# A minibinder against a luciferase domain-containing protein

The starting design is a 70-residue minibinder that sits with its first and third helices against a luciferase domain-containing protein from Sordariomycetes.

Target sequence, possibly one domain of the protein: MSTTQYLVGGVVFASATLLAIAYRDYSAYCALGDHGLPGNFSGWCTQLRFTRNSRKDTTVPAPYDLATAAAAAGPHSAEAFLPAHLPARDGARPKIPGFTAPQRQVTDMASAAMKERMYGYLEALTRANPALLQYELSTLEGPVPALQLHRDQTRPKHLQRTRGEMAHIHPPDGSTHLSLSLADSRRIIETAWGQRHRLSGTMLGWGYTLVYAPRNENEFQQWKDFVAAAAKYACADIGKVQLVV

Starting design: MSFFEVMGKYAEKLDFFPDAGVKELQADIQENKDDQNFIEEVEHMLDYMEENEPDAADAVRKVREAVAAR

A model of the two together, with the target as the first chain:
């Protein structure tokens, strides 16, 4: 084979390899379905463009200067709203594909029965707190309901970029995005209960955190504490959140 | 439109192709002037860009003027 034939063959092979890698990534994106971006080529390209505003180090505590991050997040951001004791999550972290959006769990997904209980908890918490909370469609996740600060309440700074939203559950997998204090987000990451969003600290606040889908009753009870912490944080200057069982 | 959809559609154009981005947003704001969700998400994008994209400040100002004038 001539040098030219070798060069052409190398370019063809490398190009085919890159296309196969891209197609696998695209197919994995589309398999996650619709969310805050469409589950198609347009959405895939859009989330790729977010890469310049993203980080990959989502399973370790954020490398922020606390004073700077707290100024951006506002009052109570350094405060703990979780119970003092948080045991580490058992086992390995579930698999989260590396897209900048959506952020979804593709292993250890919640059962349908578990998801029904989780939605029921958000509804019950809202009913117990009708002046403080509302349960309306998410502006982040398309037609998915979200726990939000009630529209008549003044939004704290940390909820401005979510328009008052503090929690939503992902219907396919049962993972949950929460708007948490920096202290609580750090604890959840350190104990392997969750991870940051790749856009936390840029398009989203540093406390914007994914918590993993509950696998069993004990993890469901822990998950309720995570949701309650988000609600207490949202309402810290407004009123006392009535917890539900 | 979600915040991610608004950011994906408009933010890069306002940053790298400001004349085209401003023109598109001016038209879309007028077309959707009564859609409070759309207007609020555009305002959220502008707030983000003002904090994080200082080179886009002139484009951000022009879009804020379009929101106010709707």
């Amino acid at each position: 084979m001539s040098t030219t034939q070798y060069l052409v063959g190398g370019v063809v092979f490398a190009s085919a390899t890159l296309l196969a890698i891209a197609y696998r990534d695209y197919s994995a994106y589309c398999a996650l379905g619709d969310h805050g971006l469409p589950g198609n080529f347009s959405g895939w390209c859009t989330q790729l463009r977010f890469t310049r505003n993203s980080r990959k180090d989502t399973t370790v505590p954020a490398p922020y200067d606390l004073a700077t991050a707290a100024a951006a997040a506002g009052p109570h951001s350094a405060e703990a709203f979780l119970p003092a004791h948080l045991p580490a999550r058992d086992g390995a972290r579930p698999k989260i594909p590396g897209f900048t959006a959506p952020q979804r769990q593709v292993t250890d997904m919640a059962s349908a029965a578990m998801k029904e209980r989780m939605y029921g908890y958000l509804e019950a918490l809202t009913r117990a707190n009708p002046a403080l909370l509302q349960y309306e469609l998410s502006t982040l996740e398309g037609p998915v309901p979200a726990l939000q600060l009630h529209r008549d309440q003044t939004r704290p700074k940390h909820l401005q970029r979510t328009r008052g939203e503090m929690a939503h559950i992902h219907p396919p997998d049962g993972s949950t995005h929460l708007s948490l204090s920096l202290a609580d987000s750090r604890r959840i990451i350190e104990t392997a209960w969750g991870q940051r969003h790749r856009l936390s600290g840029t398009m989203l606040g540093w406390g914007y955190t994914l918590v993993y889908a509950p696998r069993n009753e004990n993890e469901f009870q822990q998950w309720k504490d995570f949701v309650a912490a988000a609600a207490k944080y949202a309402c810290a200057d407004i009123g006392k959140v009535q917890l539900v069982v | 439109m979600s915040f991610f959809e608004v950011m994906g559609k408009y933010a890069e154009k306002l940053d790298f192709f400001p004349d085209a981005g401003v023109k598109e947003l001016q038209a879309d704001i007028q077309e959707n002037k009564d859609d409070q969700n759309f207007i609020e998400e555009v305002e959220h994008m502008l707030d983000y860009m003002e904090e994080n994209e200082p080179d886009a400040a002139d484009a951000v100002r022009k879009v804020r003027e379009a929101v106010a004038a709707r």

On binder helix 1, Phe3, Phe4 and Met7 cover a hydrophobic patch that includes target Leu37, Phe50, Leu140 and Met203. On helix 3, Glu40, Glu41 and Glu51 form salt bridges with target Arg163 or Arg161, while Tyr48 rests on target Thr202 and Met203. All structures and effects on binding here are computed, so they are plausible estimates rather than measurements.

## The start of helix 1

Changing binder Phe4 to Val is predicted to weaken binding. The ring lies among target Leu37, Phe50, Leu199, Met203 and Leu204, a space that valine is probably too small to fill. The variant cannot be placed reliably on the target, and the starting design remains the running best.

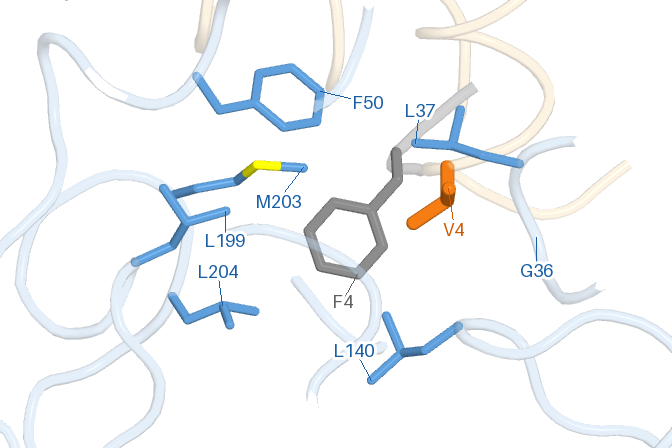
Binder Phe4 (gray) to Val (orange), with target residues including Leu37, Phe50 and Met203 in blue. Only one of the repeated predictions is pictured each time, with dashes for its possible hydrogen bonds; the text follows the consensus of the predictions, so the two can differ.

Binder Glu5 to Gln leaves predicted binding about the same. Both side chains lean on target Leu37, so the charge seems unimportant. Glu5 stays.

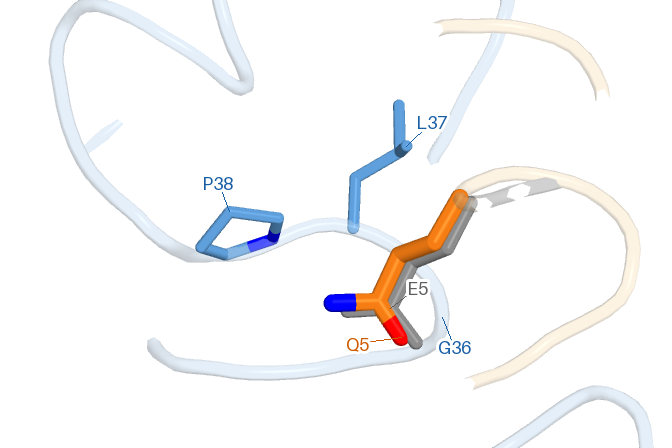
Binder Glu5 to Gln, beside target Gly36, Leu37 and Pro38.

## Helix 3 and the following loop

Binder Asn52 to Tyr comes out far ahead in the prediction and becomes the running best. Asparagine only grazes target Arg161, whereas tyrosine packs against target Asn53 and Thr202, with a backbone hydrogen bond to Asn53. The larger ring plausibly fills unused space. The whole binder also shifts, moving Ser2's hydrogen bond from the backbone of target Gly36 to that of Leu140, so the gain may not be purely local.

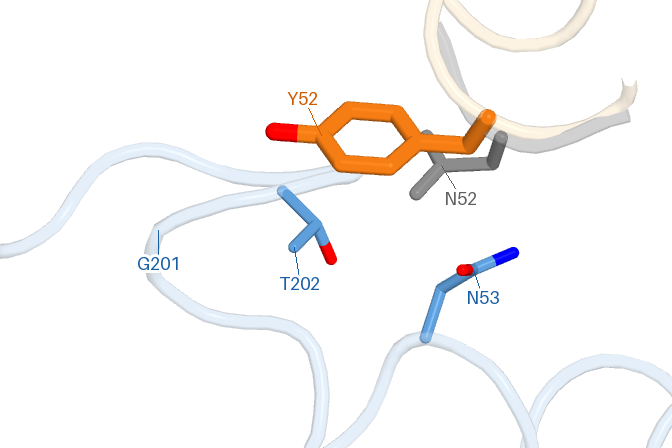
Binder Asn52 to Tyr near target Asn53, Gly201 and Thr202, with the old binder overlaid on the new pose.

Together, binder Tyr48 to Trp and Tyr52 to Gln are expected to hurt greatly. Trp48 keeps contact with target Thr202 and Met203 but loses the hydrogen bond to target Asn53. Gln52 finds no lasting partner, and the pose shifts. Losing the ring at 52 is a likely cost, though the substitutions cannot be judged separately. Both tyrosines stay.

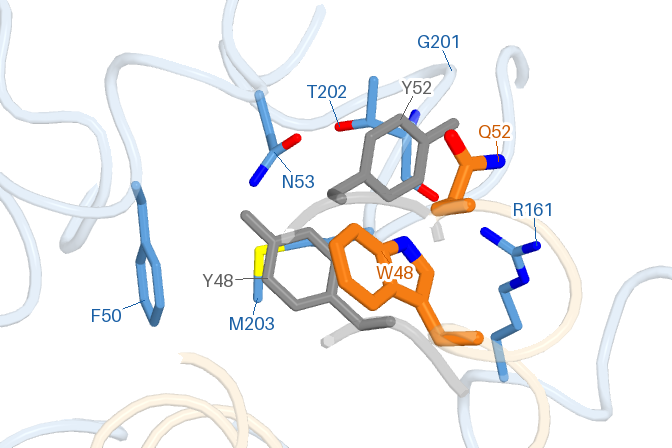
Binder Tyr48 to Trp and Tyr52 to Gln, near target Asn53, Arg161, Thr202 and Met203.

With binder His44 to Gln, the design is predicted to bind more weakly, so histidine is retained. Either residue lies against target Arg161, but only histidine hydrogen-bonds to the backbone of target Met203. Its rigid ring may position a polar group better than flexible glutamine can.

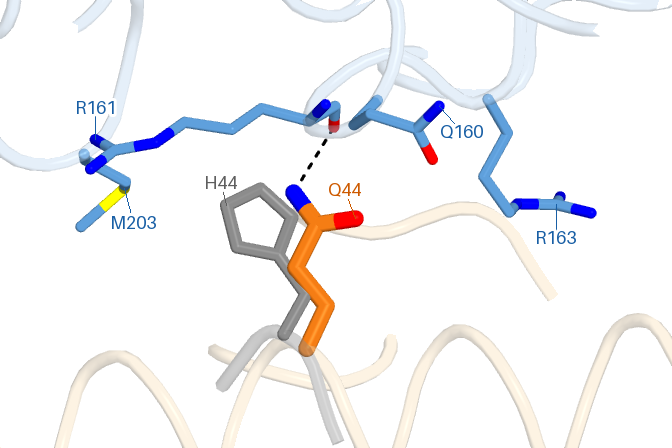
Binder His44 to Gln, with target Gln160, Arg161, Arg163 and Met203.

In the loop, binder Glu53 to Trp is expected to help and is carried forward. It trades a salt bridge with target Arg52 and a hydrogen bond to target Asn53 for packing against target Arg49 and Phe50. Burying the broad indole ring apparently outweighs those polar contacts in this design.

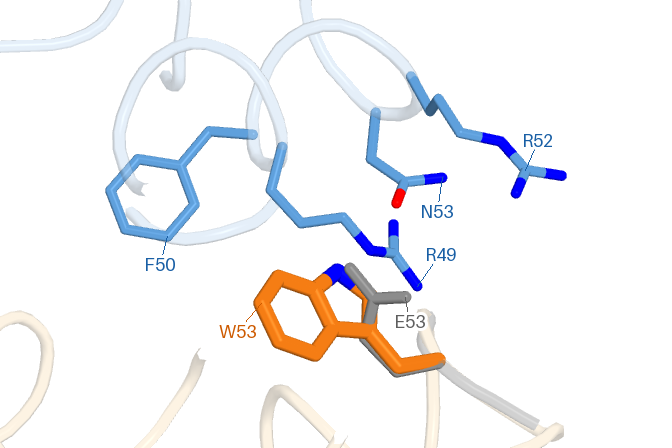
Binder Glu53 to Trp, among target Arg49, Phe50, Arg52 and Asn53.

Binder Asp47 to Ala makes little difference to the prediction and is not kept. Neither residue holds a steady contact with the target.

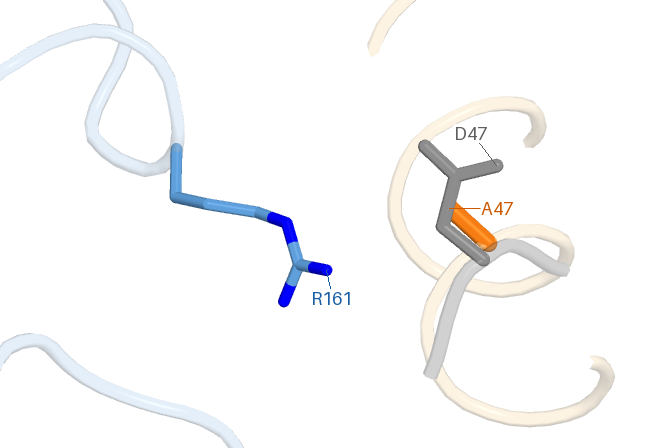
Binder Asp47 to Ala, shown with target Arg161.

Binder Trp53 to Tyr falls far behind in the prediction, so tryptophan remains. Tyrosine leaves target Arg49 and Phe50 for Arg52 and Asn53, and the binder shifts, taking its Ser2 away from target Leu140 and Glu141. That rearrangement may explain the loss, and it warns against treating aromatic residues as interchangeable.

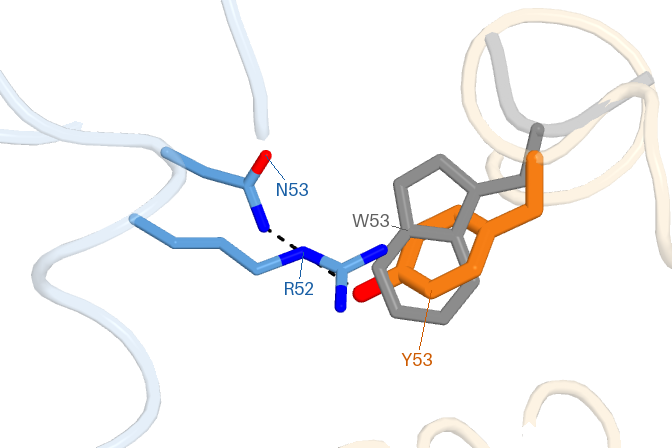
Binder Trp53 to Tyr near target Arg52 and Asn53, with the old binder overlaid on the new pose.

Back on helix 3, binder Glu41 to Asn comes out level in the prediction and is set aside. Asparagine gives up the salt bridge to target Arg163 and only brushes that residue and target Thr139. The bridge may be dispensable, or offset as binder His44 regains its hydrogen bond to target Met203.

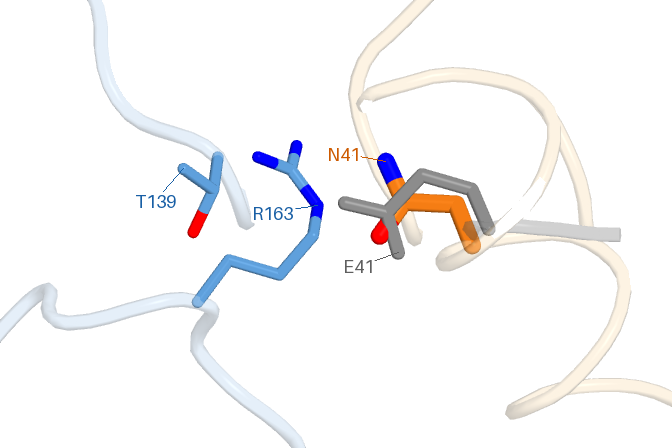
Binder Glu41 to Asn, beside target Thr139 and Arg163.

## Helix 1 and the amino terminus

Binder Ala11 to Phe is predicted to strengthen binding and joins the running best. Alanine makes no stable contact, while phenylalanine reaches target Phe50, probably extending the hydrophobic interface. Binder Met7 recovers its contact with target Met203, and binder Trp53 no longer touches target Phe50.

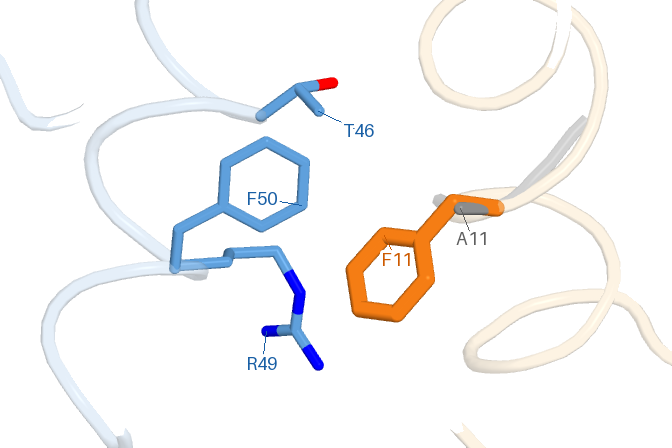
Binder Ala11 to Phe, facing target Thr46, Arg49 and Phe50.

The variant combining binder Glu12 to Leu and Glu41 to Ser is predicted to bind more tightly, and both substitutions are kept. Where Glu12 skims target Ser42 and Thr46, leucine settles against target Cys45, Thr46 and Arg49. Ser41 replaces the salt bridge to target Arg163 with a hydrogen bond. Added nonpolar packing is a reasonable explanation, but neither substitution is tested alone.

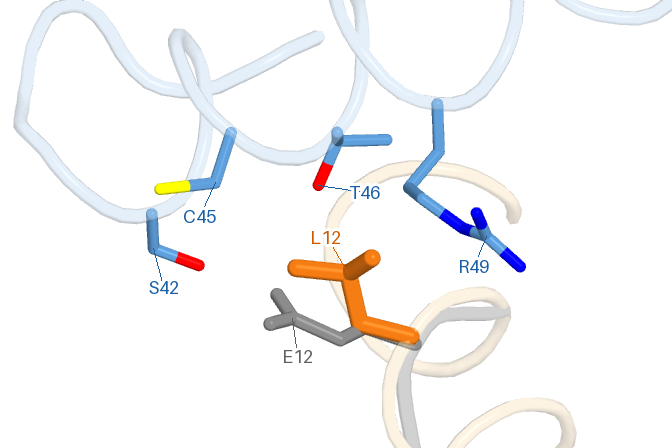
Binder Glu12 to Leu, against target Ser42, Cys45, Thr46 and Arg49.

Predicted binding hardly changes with binder Ser2 to Ala. Alanine still fits against target Leu140 and Glu141 without serine's hydrogen bonds to their backbone, suggesting that those bonds add little. Ser2 stays.

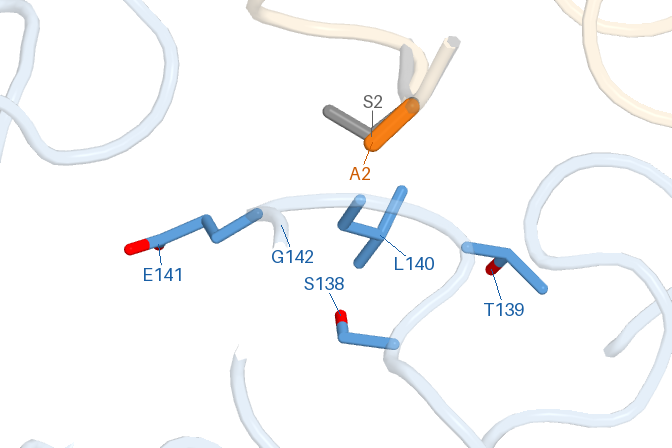
Binder Ser2 to Ala, along the target loop from Ser138 to Gly142.

Binder Glu5 to Asp is neutral in the prediction and is not adopted. The shorter side chain nearly loses contact with target Gly36, which again points to a tolerant position.

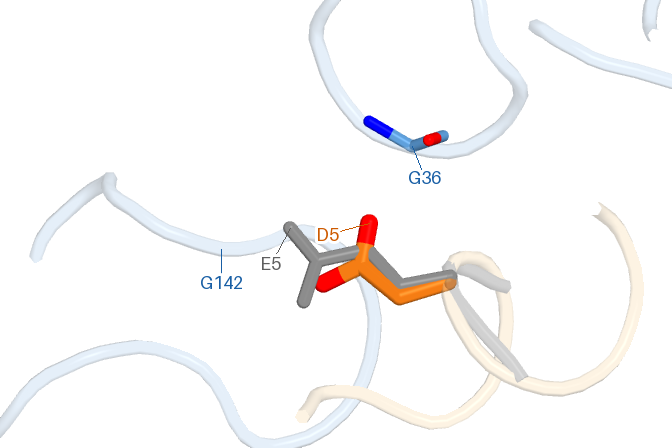
Binder Glu5 to Asp, with target Gly36 and Gly142.

## The target's arginines and nearby surfaces

Binder Glu40 to Trp is expected to hurt severely, and the running best stands. Glutamate forms a salt bridge with target Arg155 and lies against target Arg163. Tryptophan removes the charge and adds bulk. Either could be responsible, but the variant's placement is too uncertain to tell.

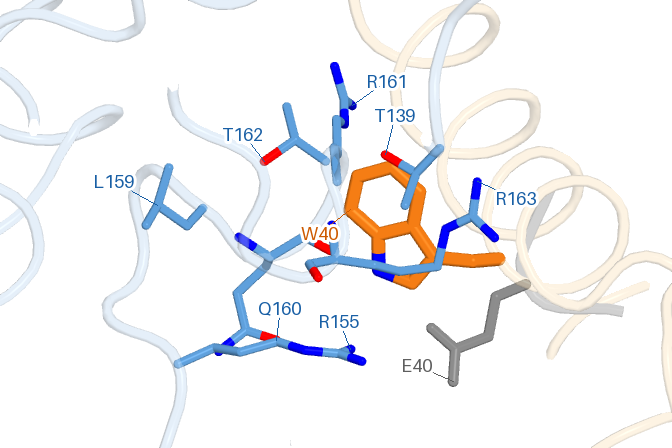
Binder Glu40 to Trp near target Arg155, Arg161 and Arg163, with the variant overlaid on the earlier pose.

Returning binder Trp53 to Glu gives about the same predicted binding, and Trp53 is retained. Salt bridges to target Arg49 and Arg52 replace packing on those same residues. Tryptophan's earlier advantage may have faded because binder Phe11 now covers target Phe50: a substitution's value can depend on its neighbours.

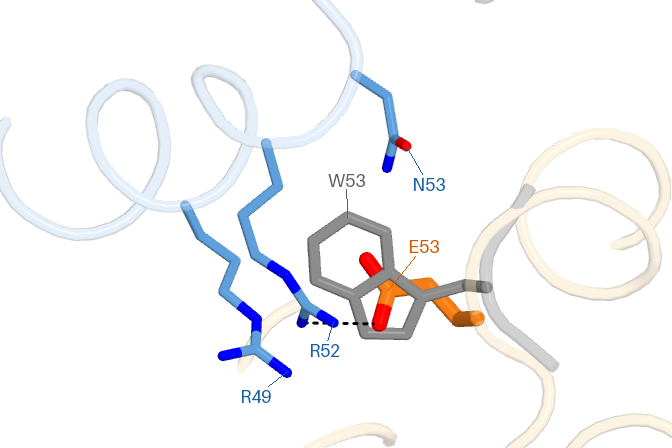
Binder Trp53 to Glu, beside target Arg49, Arg52 and Asn53.

Pairing binder Ser2 to Arg with Asp55 to Glu leaves the prediction essentially unchanged, and neither is kept. Arginine stretches along target Thr139 to Pro143 but lacks serine's hydrogen bonds, while Glu55 preserves the salt bridge to target Arg52. Touching more residues need not bring a gain.

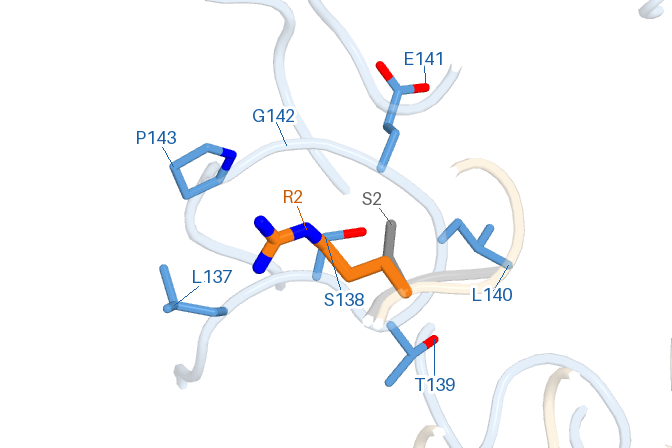
Binder Ser2 to Arg, along target Leu137 to Pro143.

Binder Phe11 to Gln comes out behind in the prediction and is dropped. Glutamine makes only glancing contact with target Thr46, Arg49 and Phe50. As with alanine here, the likely shortfall is the missing ring against target Phe50.

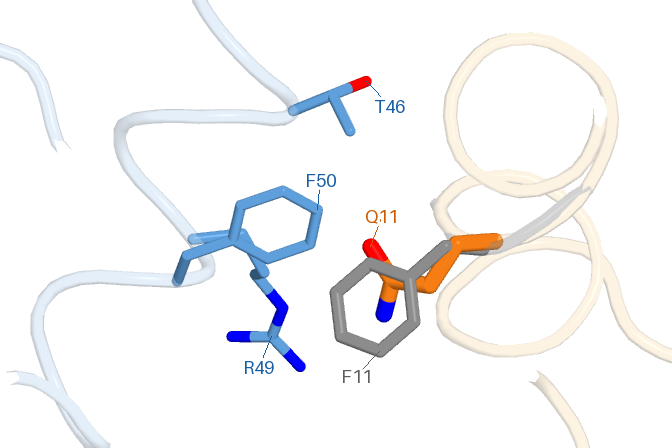
Binder Phe11 to Gln, facing target Thr46, Arg49 and Phe50.

## The whole interface

The overall best carries Ala11 to Phe, Glu12 to Leu, Glu41 to Ser, Asn52 to Tyr and Glu53 to Trp. It comes out far ahead of the start in the prediction, with a confidently modelled interface.

Final design: MSFFEVMGKYFLKLDFFPDAGVKELQADIQENKDDQNFIESVEHMLDYMEEYWPDAADAVRKVREAVAAR

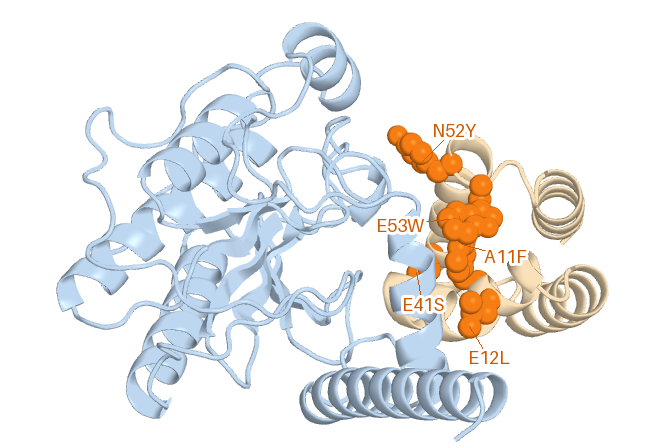
The final complex, with the target pale blue, the binder pale orange and side chains that differ from the start as orange spheres.

On binder helix 1, the predictions favor large hydrophobic side chains: Phe4 in the patch around target Leu37 and Met203, and Phe11 against target Phe50. Binder Leu12 is favored when paired with Ser41. On helix 3, they favor acidic Glu40 by target Arg155, His44 hydrogen-bonding to the target backbone, and Tyr52 against target Asn53 and Thr202, with binder Tyr48 alongside.

Binder positions 2, 5, 41, 47 and 55 appear tolerant of the substitutions tried, and position 53 accepts Trp or Glu in the final setting. The predictions argue against a small residue at 4, Gln at 11 or 44, Trp at 40, Tyr at 53, and replacing the tyrosines at 48 and 52 with Trp and Gln together.